# Fitting a minibinder to a cyanobacterial epimerase

A tryptophan stands on a helix near the start of the target chain, next to a β-strand with an open edge. The target is an NAD-dependent epimerase/dehydratase family protein from unclassified Leptolyngbyaceae, possibly just one domain of it.

Target sequence: MSPLDPTPLIAWRVELESFVLQARDRDIRTIIIRPALVYGRGGGIVAMMVQAGHQHGVIQYIGTGENRWTLVHVDDLARCYVAALEKAEPGSLFIAADDQVMQLQEIAEWGSRAAGISGRVQSWQLEEARAAMGVLADALALDQQATGAKAKQVLHWQPQAPSLIDELTGGSYVVTH

Starting binder: MEIKPFKRELKDGSFFTILAVRKSKKKNGKEEYFLIITDPLSIELYGGLSSEEFVELILSFAN

Backbone model:
Amino acid sequence: MSPLDPTPLIAWRVELESFVLQARDRDIRTIIIRPALVYGRGGGIVAMMVQAGHQHGVIQYIGTGENRWTLVHVDDLARCYVAALEKAEPGSLFIAADDQVMQLQEIAEWGSRAAGISGRVQSWQLEEARAAMGVLADALALDQQATGAKAKQVLHWQPQAPSLIDELTGGSYVVTH
Amino acid sequence: MEIKPFKRELKDGSFFTILAVRKSKKKNGKEEYFLIITDPLSIELYGGLSSEEFVELILSFAN
């Protein structure tokens, strides 16, 4: 990995874009996949929330928690990569999102049940969260709703993994499971 | 199929994940190559599998 500074970073992004165009000219197929919030197999921000609940007796969510997130299970994400490799046209962009939309507060509340502290959640001021986790706090505060309709239609991608609620009630995030 | 993951870090600390993919032969005996570029933020937030584990997961669904 090359070192980063402002000038090389800008040149690197231009070079990446040029590399993608050159790859297309050489019969190398380029595909862009933009995942939604990834969960499953005990990973991701959801794992951090459940662990915080176990360790501290409370799960914090940023701001009002009314901001909404679209989701994708990591298994379904992998299936989207396979479908793209089989069917995508060069230069295509796909959003890997299933039909789930949940508020950050809802995710925290379900996470509190998985952590054994049912309902012990609280709002966390964005500035304090930013001091603790940096730009990740800003990302979590965004209202992100996206659609995987193109991937489902064009690639025939069919999300089939358990929902986040299923994972939190009896799946990969439940410690006693 | 062979998949090699690479990270390309951006100024703001985010990065693109790039999967260089070589598939086995086309009908005419030539190998097919792909470059899959993944928007990095959601993958970075996930962190539940190493790059190698995620590659193995992709391969497990490819059969």

Every structure here is a model, and every effect on binding is computed from modelled interfaces rather than measured.

The 63-residue binder pairs its third strand with target Arg29 to Ile33 and rests its helix against target Val74 to Val82. Each mutant is compared with the incumbent, the best design so far. Residues belong to the binder unless marked as the target's.

## 1. What do Arg8 to Lys, Glu9 to Val and Ile58 to Val do?

Prediction: The mutant is a far poorer predicted binder, with no reliable placement on the target. The first-strand positions 8 and 9 have no steady contact to lose, while Ile58 in the helix packs against target Ala78 and Tyr81. Valine may underfill that spot, though a disturbed fold is also possible.

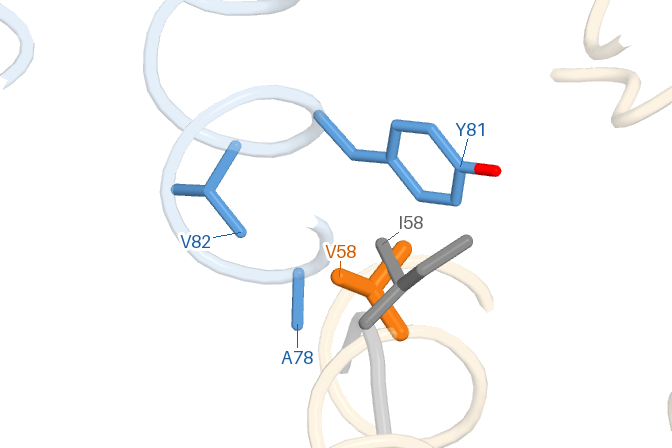
Ile58 to Val near target Ala78, Tyr81 and Val82, with the old side chain gray, the new one orange and target residues blue. Throughout, dashed lines are the polar contacts of just the one model drawn; the text follows the consensus of the predictions, so the two can differ.

## 2. How do Leu10 to Gly and Leu41 to Val fare?

Prediction: The calculation strongly disfavors them and finds no convincing binding mode. Leu10, on the first strand, leans on target Trp12, whereas loop residue Leu41 only grazes target Ala139. Glycine removes a hydrophobic side chain and loosens a strand, making it the likelier cause.

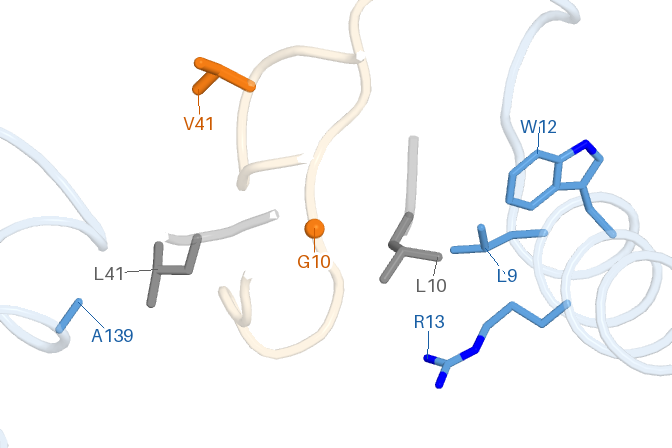
Leu10 to Gly and Leu41 to Val, overlaid on the earlier pose near target Trp12 and Ala139.

## 3. What about Glu32 to Arg, Ile37 to Phe and Leu49 to Met?

Prediction: Computed binding is about the same, so the incumbent stays. On the third strand, Arg32 replaces a salt bridge to target Arg29 with a like-charge encounter. Phe37 keeps its backbone hydrogen bonds and adds packing on target Leu16, Phe19 and Thr30, while loop residue Met49 settles against target Val74. Gains and losses may cancel.

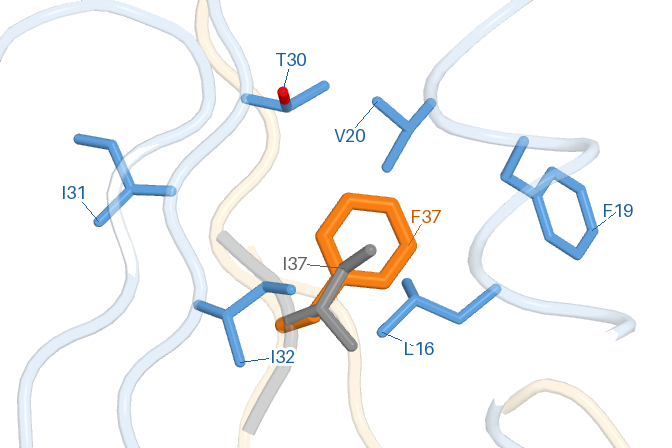
Ile37 to Phe beside target Leu16, Phe19 and Thr30.

## 4. What follows from Arg8 to Glu, Ile36 to Tyr and Phe61 to Leu?

Prediction: This mutant badly underperforms in silico, and its position is uncertain. Third-strand Ile36 fits among target Ile31, Ile33, Tyr81 and Leu85, where tyrosine may be too bulky and polar. The helix also loses the Phe61 ring from target Asp75, Ala78 and Arg79, and position 8 reverses charge, so the cause is unresolved.

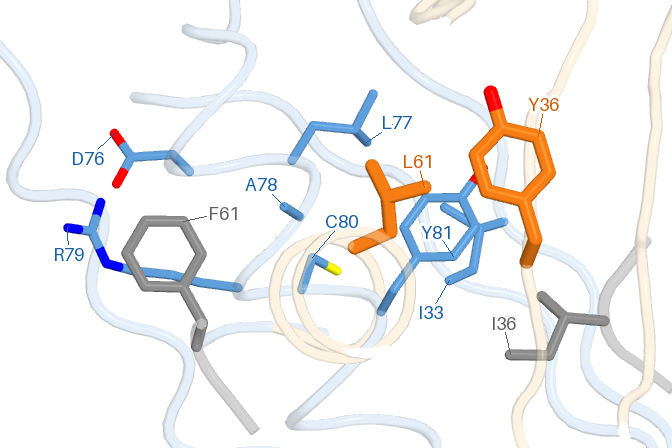
Ile36 to Tyr and Phe61 to Leu, overlaid on the earlier pose near target Ile33, Ala78 and Tyr81.

## 5. What happens with Lys11 to Ser, Tyr46 to Gln and Phe61 to Lys?

Prediction: The mutant is a better predicted binder and becomes the incumbent, carrying all three mutations forward. In the first loop, Ser11 hydrogen-bonds to target Glu15, where lysine had no steady partner. Loop residue Gln46 gives up tyrosine's broad packing and merely brushes target Val38 and Val74, but Gly47 gains backbone bonding to target Gly44, and Leu49 packs on target Val74.

Lys61 lies against target Asp75 and Arg79, with like charges close by. The new hydrogen bonds may outweigh these costs, but no single mutation can be credited.

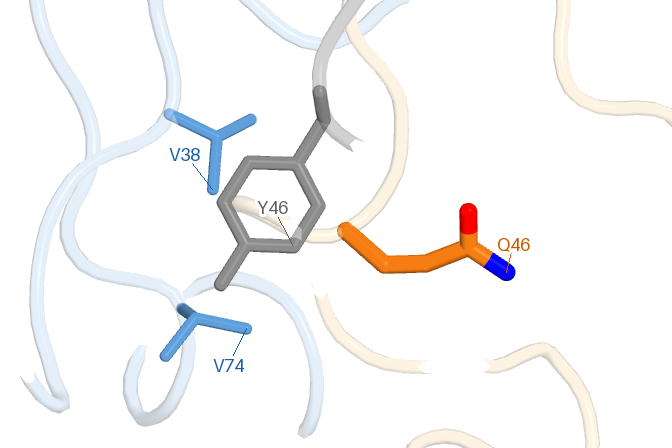
Tyr46 to Gln near target Val38 and Val74, with the old binder overlaid on the new pose.

## 6. What is the effect of Leu41 to Glu and Gln46 to Asp?

Prediction: The calculation has no clear preference, and neither is kept. Glu41 loses leucine's contacts with target Arg34, Pro35 and Ala36. Asp46 packs on target Val38 and forms backbone bonds with target Ile45, while Lys61 gains a salt bridge to target Asp75. The loop seems able to trade contacts.

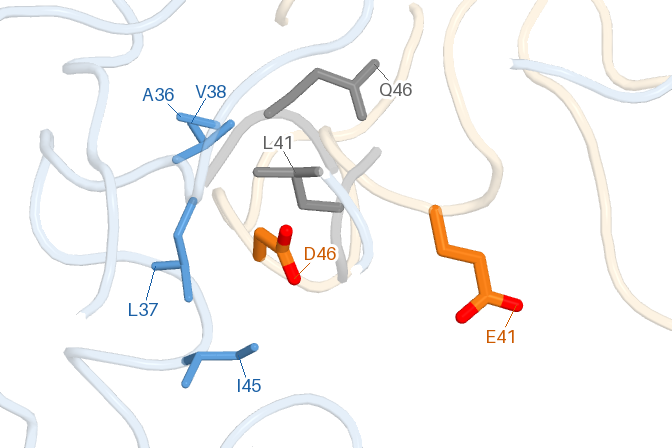
Gln46 to Asp and Leu41 to Glu near target Ala36, Val38 and Ile45, with the old binder overlaid.

## 7. How do Tyr33 to Ile, Ile36 to Phe and Asp39 to Gln compare?

Prediction: These third-strand mutations are predicted to impair binding. Ile33 keeps tyrosine's contacts, and Phe36 extends to target Ala84, possibly crowding its pocket. Gln39 still touches target Trp12 and Arg34 but loses aspartate's hydrogen bond to the former and salt bridge to the latter, perhaps with too little in return.

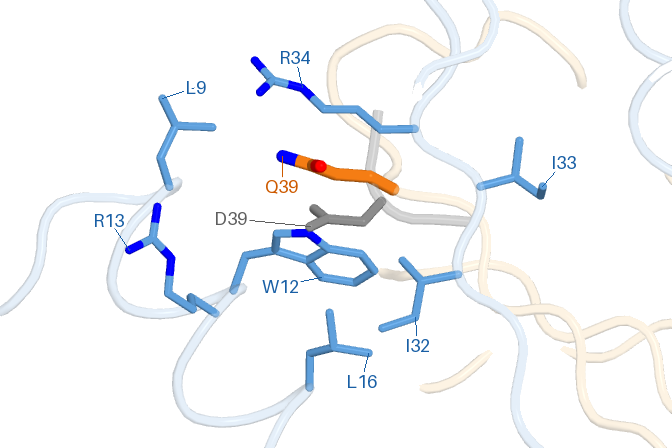
Asp39 to Gln among target Trp12, Leu16 and Arg34.

## 8. What comes of Ser14 to Glu and Gln46 to Asp?

Prediction: The pair is disfavored by the calculation. Second-strand Glu14 reaches target Trp12, which serine did not, and Asp46 again meets target Val38 and Ile45. However, Asp12 now sits near target Glu15, and Ser11 loses its backbone bond to that residue. Extra negative charge may be unwelcome here.

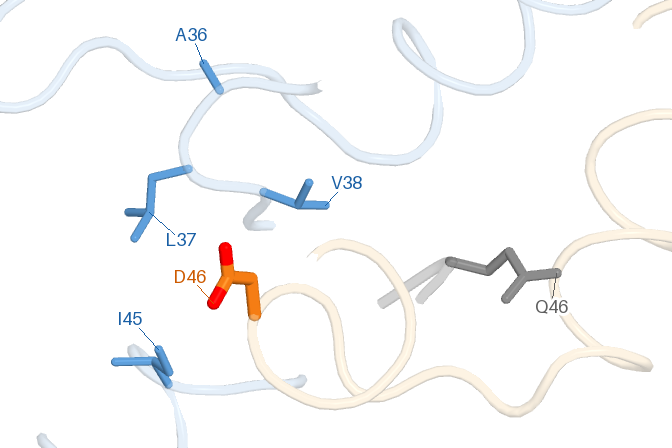
Gln46 to Asp near target Val38 and Ile45, with the old binder overlaid.

## 9. What do Ser11 to Trp, Glu32 to Tyr and Phe34 to Ile change?

Prediction: The result is a poorer predicted binder. Trp11 gives up serine's hydrogen bonds to target Glu15 and only skims target Thr7. Tyr32 cannot make the salt bridge to target Arg29, while third-strand Ile34 retains phenylalanine's contacts and adds target Ile31. New salt bridges from Arg8 and Lys61 apparently fail to compensate.

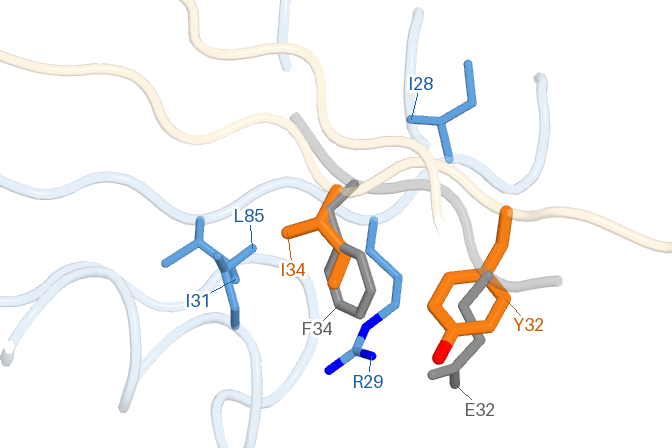
Phe34 to Ile and Glu32 to Tyr beside target Arg29, Ile31 and Leu85.

## 10. What about Phe16 to Glu, Ile37 to Glu and Glu44 to Asp?

Prediction: The mutant underperforms in silico, and the binder shifts. Second-strand Phe16 and third-strand Ile37 both cover target Trp12 and Leu16, with Ile37 also reaching target Phe19 and Ile32. The glutamates lose this packing, probably because charge suits the hydrophobic patch poorly. In the loop, the shorter Asp44 loses touch with target Gly44 and Ile45.

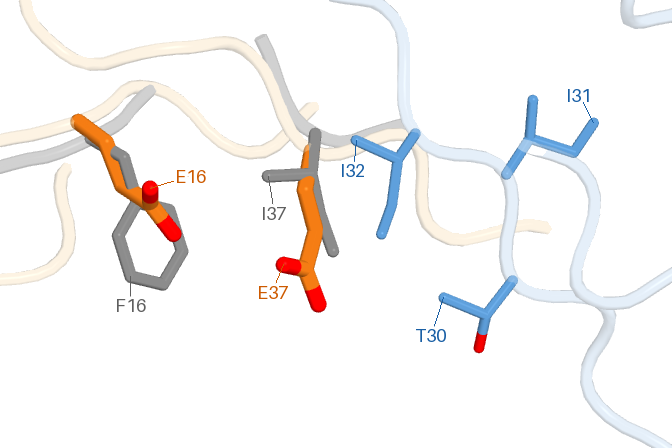
Ile37 to Glu and Phe16 to Glu near target Thr30, Ile31 and Ile32, with the old binder overlaid.

## 11. How do Pro40 to Gly and Leu41 to Trp fare?

Prediction: Modelled binding is essentially unchanged, and the incumbent remains. Gly40 loses only a glancing contact, while Trp41 leaves target Arg34 and Ala36 for target Val135. As with glutamate at position 41, this loop appears tolerant.

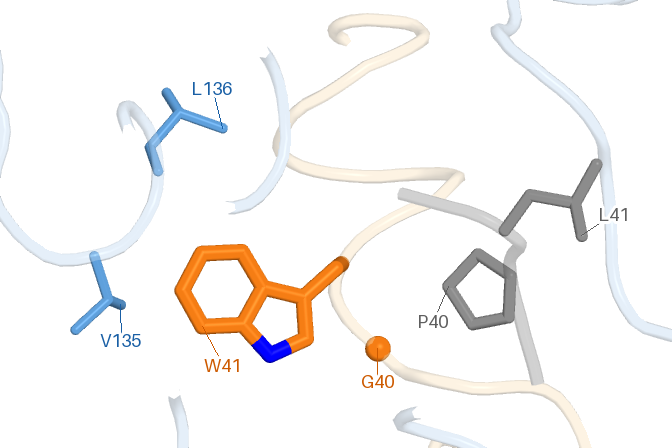
Leu41 to Trp and Pro40 to Gly near target Val135 and Leu136, with the old binder overlaid.

## 12. What happens with Arg8 to Asp, Phe16 to Tyr and Glu32 to Ala?

Prediction: Together they are predicted to impair binding severely. Asp8 loses arginine's packing on target Phe19, Tyr16 no longer holds target Trp12 and Leu16, and Ala32 forfeits the salt bridge to target Arg29. Since the mutant with Arg32 tolerated losing that bridge, the other changes look more suspect.

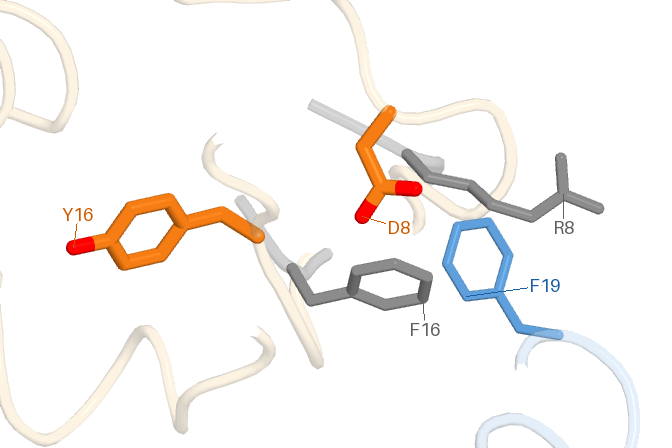
Phe16 to Tyr and Arg8 to Asp near target Phe19, with the old binder overlaid.

## 13. What follows from Phe16 to Ala, Phe34 to Tyr and Phe54 to Tyr?

Prediction: The calculation disfavors this mutant. Ala16 keeps target Leu16 but loses target Trp12, and Tyr34 preserves the old contacts. In the helix, Tyr54 stays on target Val74 and Leu77 but loses target Ala78 and Tyr81. Thinner hydrophobic packing at both sites is a plausible explanation.

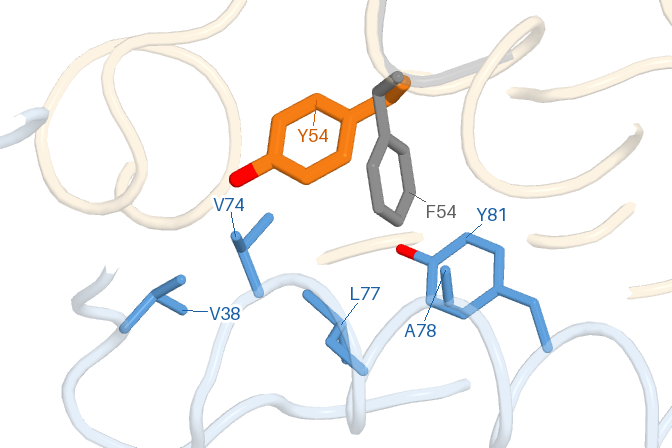
Phe54 to Tyr near target Val74, Leu77, Ala78 and Tyr81.

## 14. What is the effect of Leu10 to Ile and Asp39 to Ile?

Prediction: The mutant outperforms in silico and takes over as incumbent with both mutations. Ile10 stays on target Trp12 while releasing target Glu15. Ile39 gives up aspartate's salt bridge to target Arg34 and hydrogen bond to target Trp12, but packs on both, reaches target Leu16 and Ile32, and keeps its backbone bonds. Pro40 adds a backbone bond to target Arg34.

Unlike glutamine, isoleucine fills out the hydrophobic patch, which may explain the gain, although Ile10 could contribute.

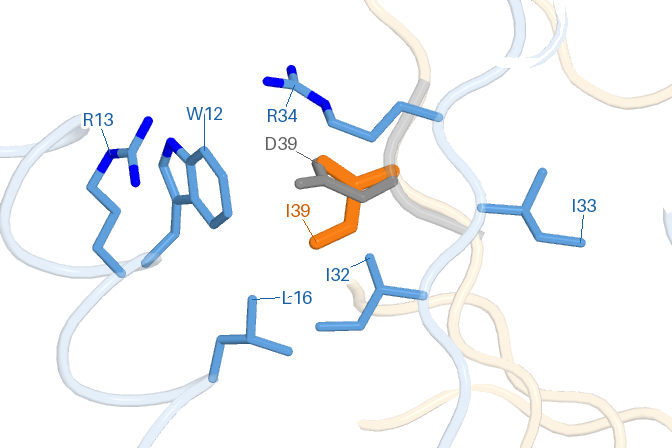
Asp39 to Ile among target Trp12, Leu16, Ile32 and Arg34.

## 15. How do Ser24 to Thr and Gln46 to Asp compare?

Prediction: They make little computed difference and are not adopted. Position 24, on the second strand, has no steady target contact with either side chain. Asp46, like glutamine, only brushes target Val38, so little changes at the interface.

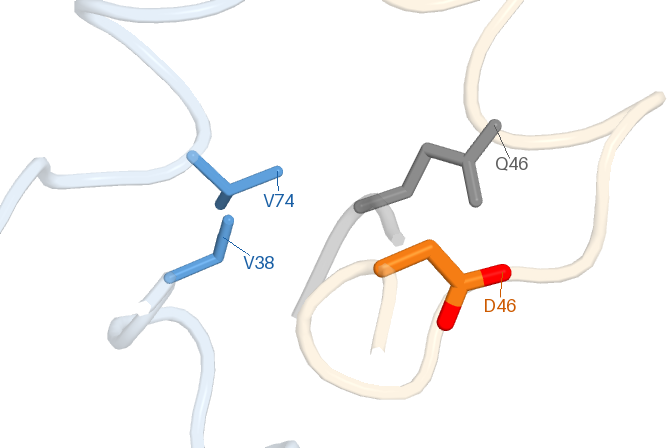
Gln46 to Asp near target Val38 and Val74.

## 16. What comes of Leu35 to Glu, Ile36 to Asn and Phe54 to His?

Prediction: This is a much poorer predicted binder, and it sits differently. Third-strand Glu35 swaps packing on target Phe19 and Ile28 for a salt bridge to target Arg29. Asn36 leaves its hydrophobic pocket, and the strand pairing slips out of register. His54 retains just a faint touch on target Val74. Polar groups probably cannot replace these buried anchors.

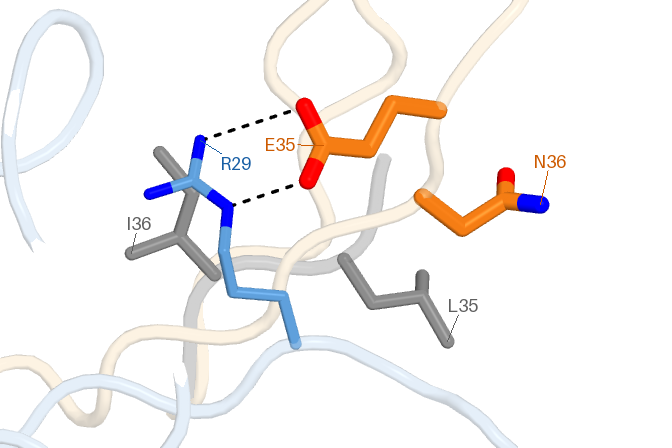
Leu35 to Glu and Ile36 to Asn near target Arg29, with the old binder overlaid.

## 17. What do Lys23 to Arg and Gln46 to Asp do?

Prediction: The mutant is level with the incumbent in silico and is set aside. Second-strand Arg23 hydrogen-bonds to the backbone of target Leu85, which lysine only grazes, while Asp46 has no steady contact. A bond at the rim may add little because water competes for it.

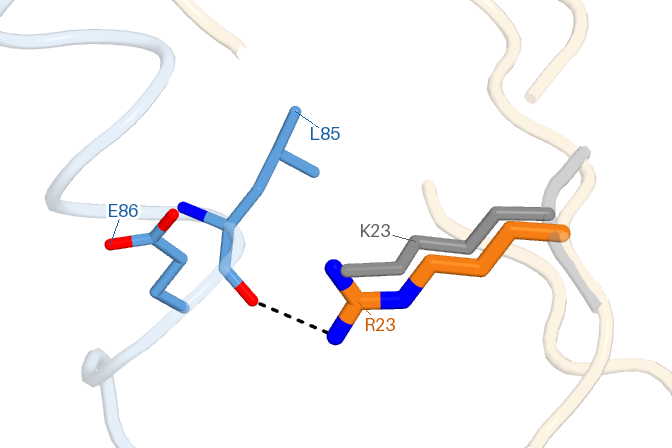
Lys23 to Arg beside target Leu85 and Glu86.

## 18. What about Ile36 to Val, Phe54 to Tyr and Lys61 to Leu?

Prediction: The combination is predicted to impair binding. The smaller Val36 no longer reaches target Ile33, and Leu61 trades target Asp75 for target Ala78. Tyr54 keeps its packing this time and hydrogen-bonds to the backbone of target Ala78, but Leu57 loses target Val74. The contacts point to no single cause.

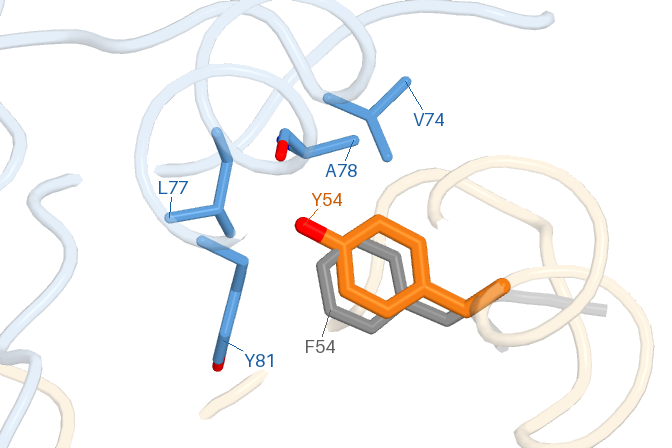
Phe54 to Tyr among target Val74, Leu77, Ala78 and Tyr81.

## What does this target want from a binder?

The best design is mutant 14, a far better predicted binder than the start. It carries Leu10 to Ile, Lys11 to Ser, Asp39 to Ile, Tyr46 to Gln and Phe61 to Lys.

Final binder: MEIKPFKREISDGSFFTILAVRKSKKKNGKEEYFLIITIPLSIELQGGLSSEEFVELILSKAN

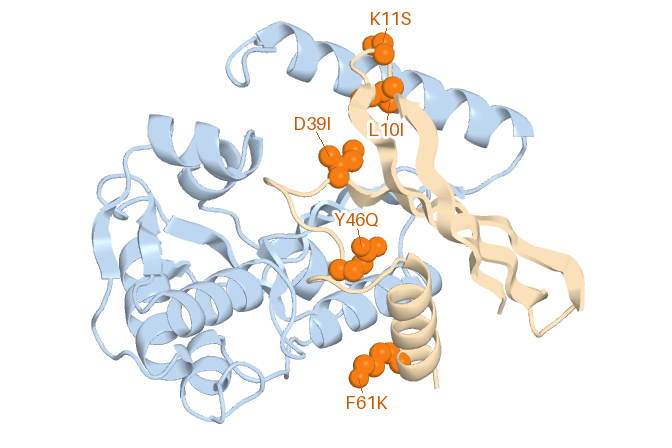
The final complex, with the target pale blue, the binder pale orange and side chains that differ from the start as orange spheres.

The predictions favor a strand paired with the target's open edge, with hydrophobic side chains on both faces. On one, Ile10, Phe16, Leu35, Ile37 and Ile39 cover target Trp12, Leu16, Phe19 and Ile32. On the other, Ile36 fits among target Ile31, Ile33, Tyr81 and Leu85, while Phe54 and Ile58 rest on the target's helix around Ala78.

At the rim, the favored design has a small hydrogen-bonding residue at position 11 facing target Glu15, and polar residues at 46 and 61. Positions 40, 41 and 46 appear to accept some variety.

The calculations argue against glycine at position 10 and against charged or polar replacements in the hydrophobic patches. Every mutant altering Arg8, Phe16, Ile36 or Phe54 is disfavored, although each carries other mutations too. Here, close hydrophobic fit appears to count for more than an added salt bridge.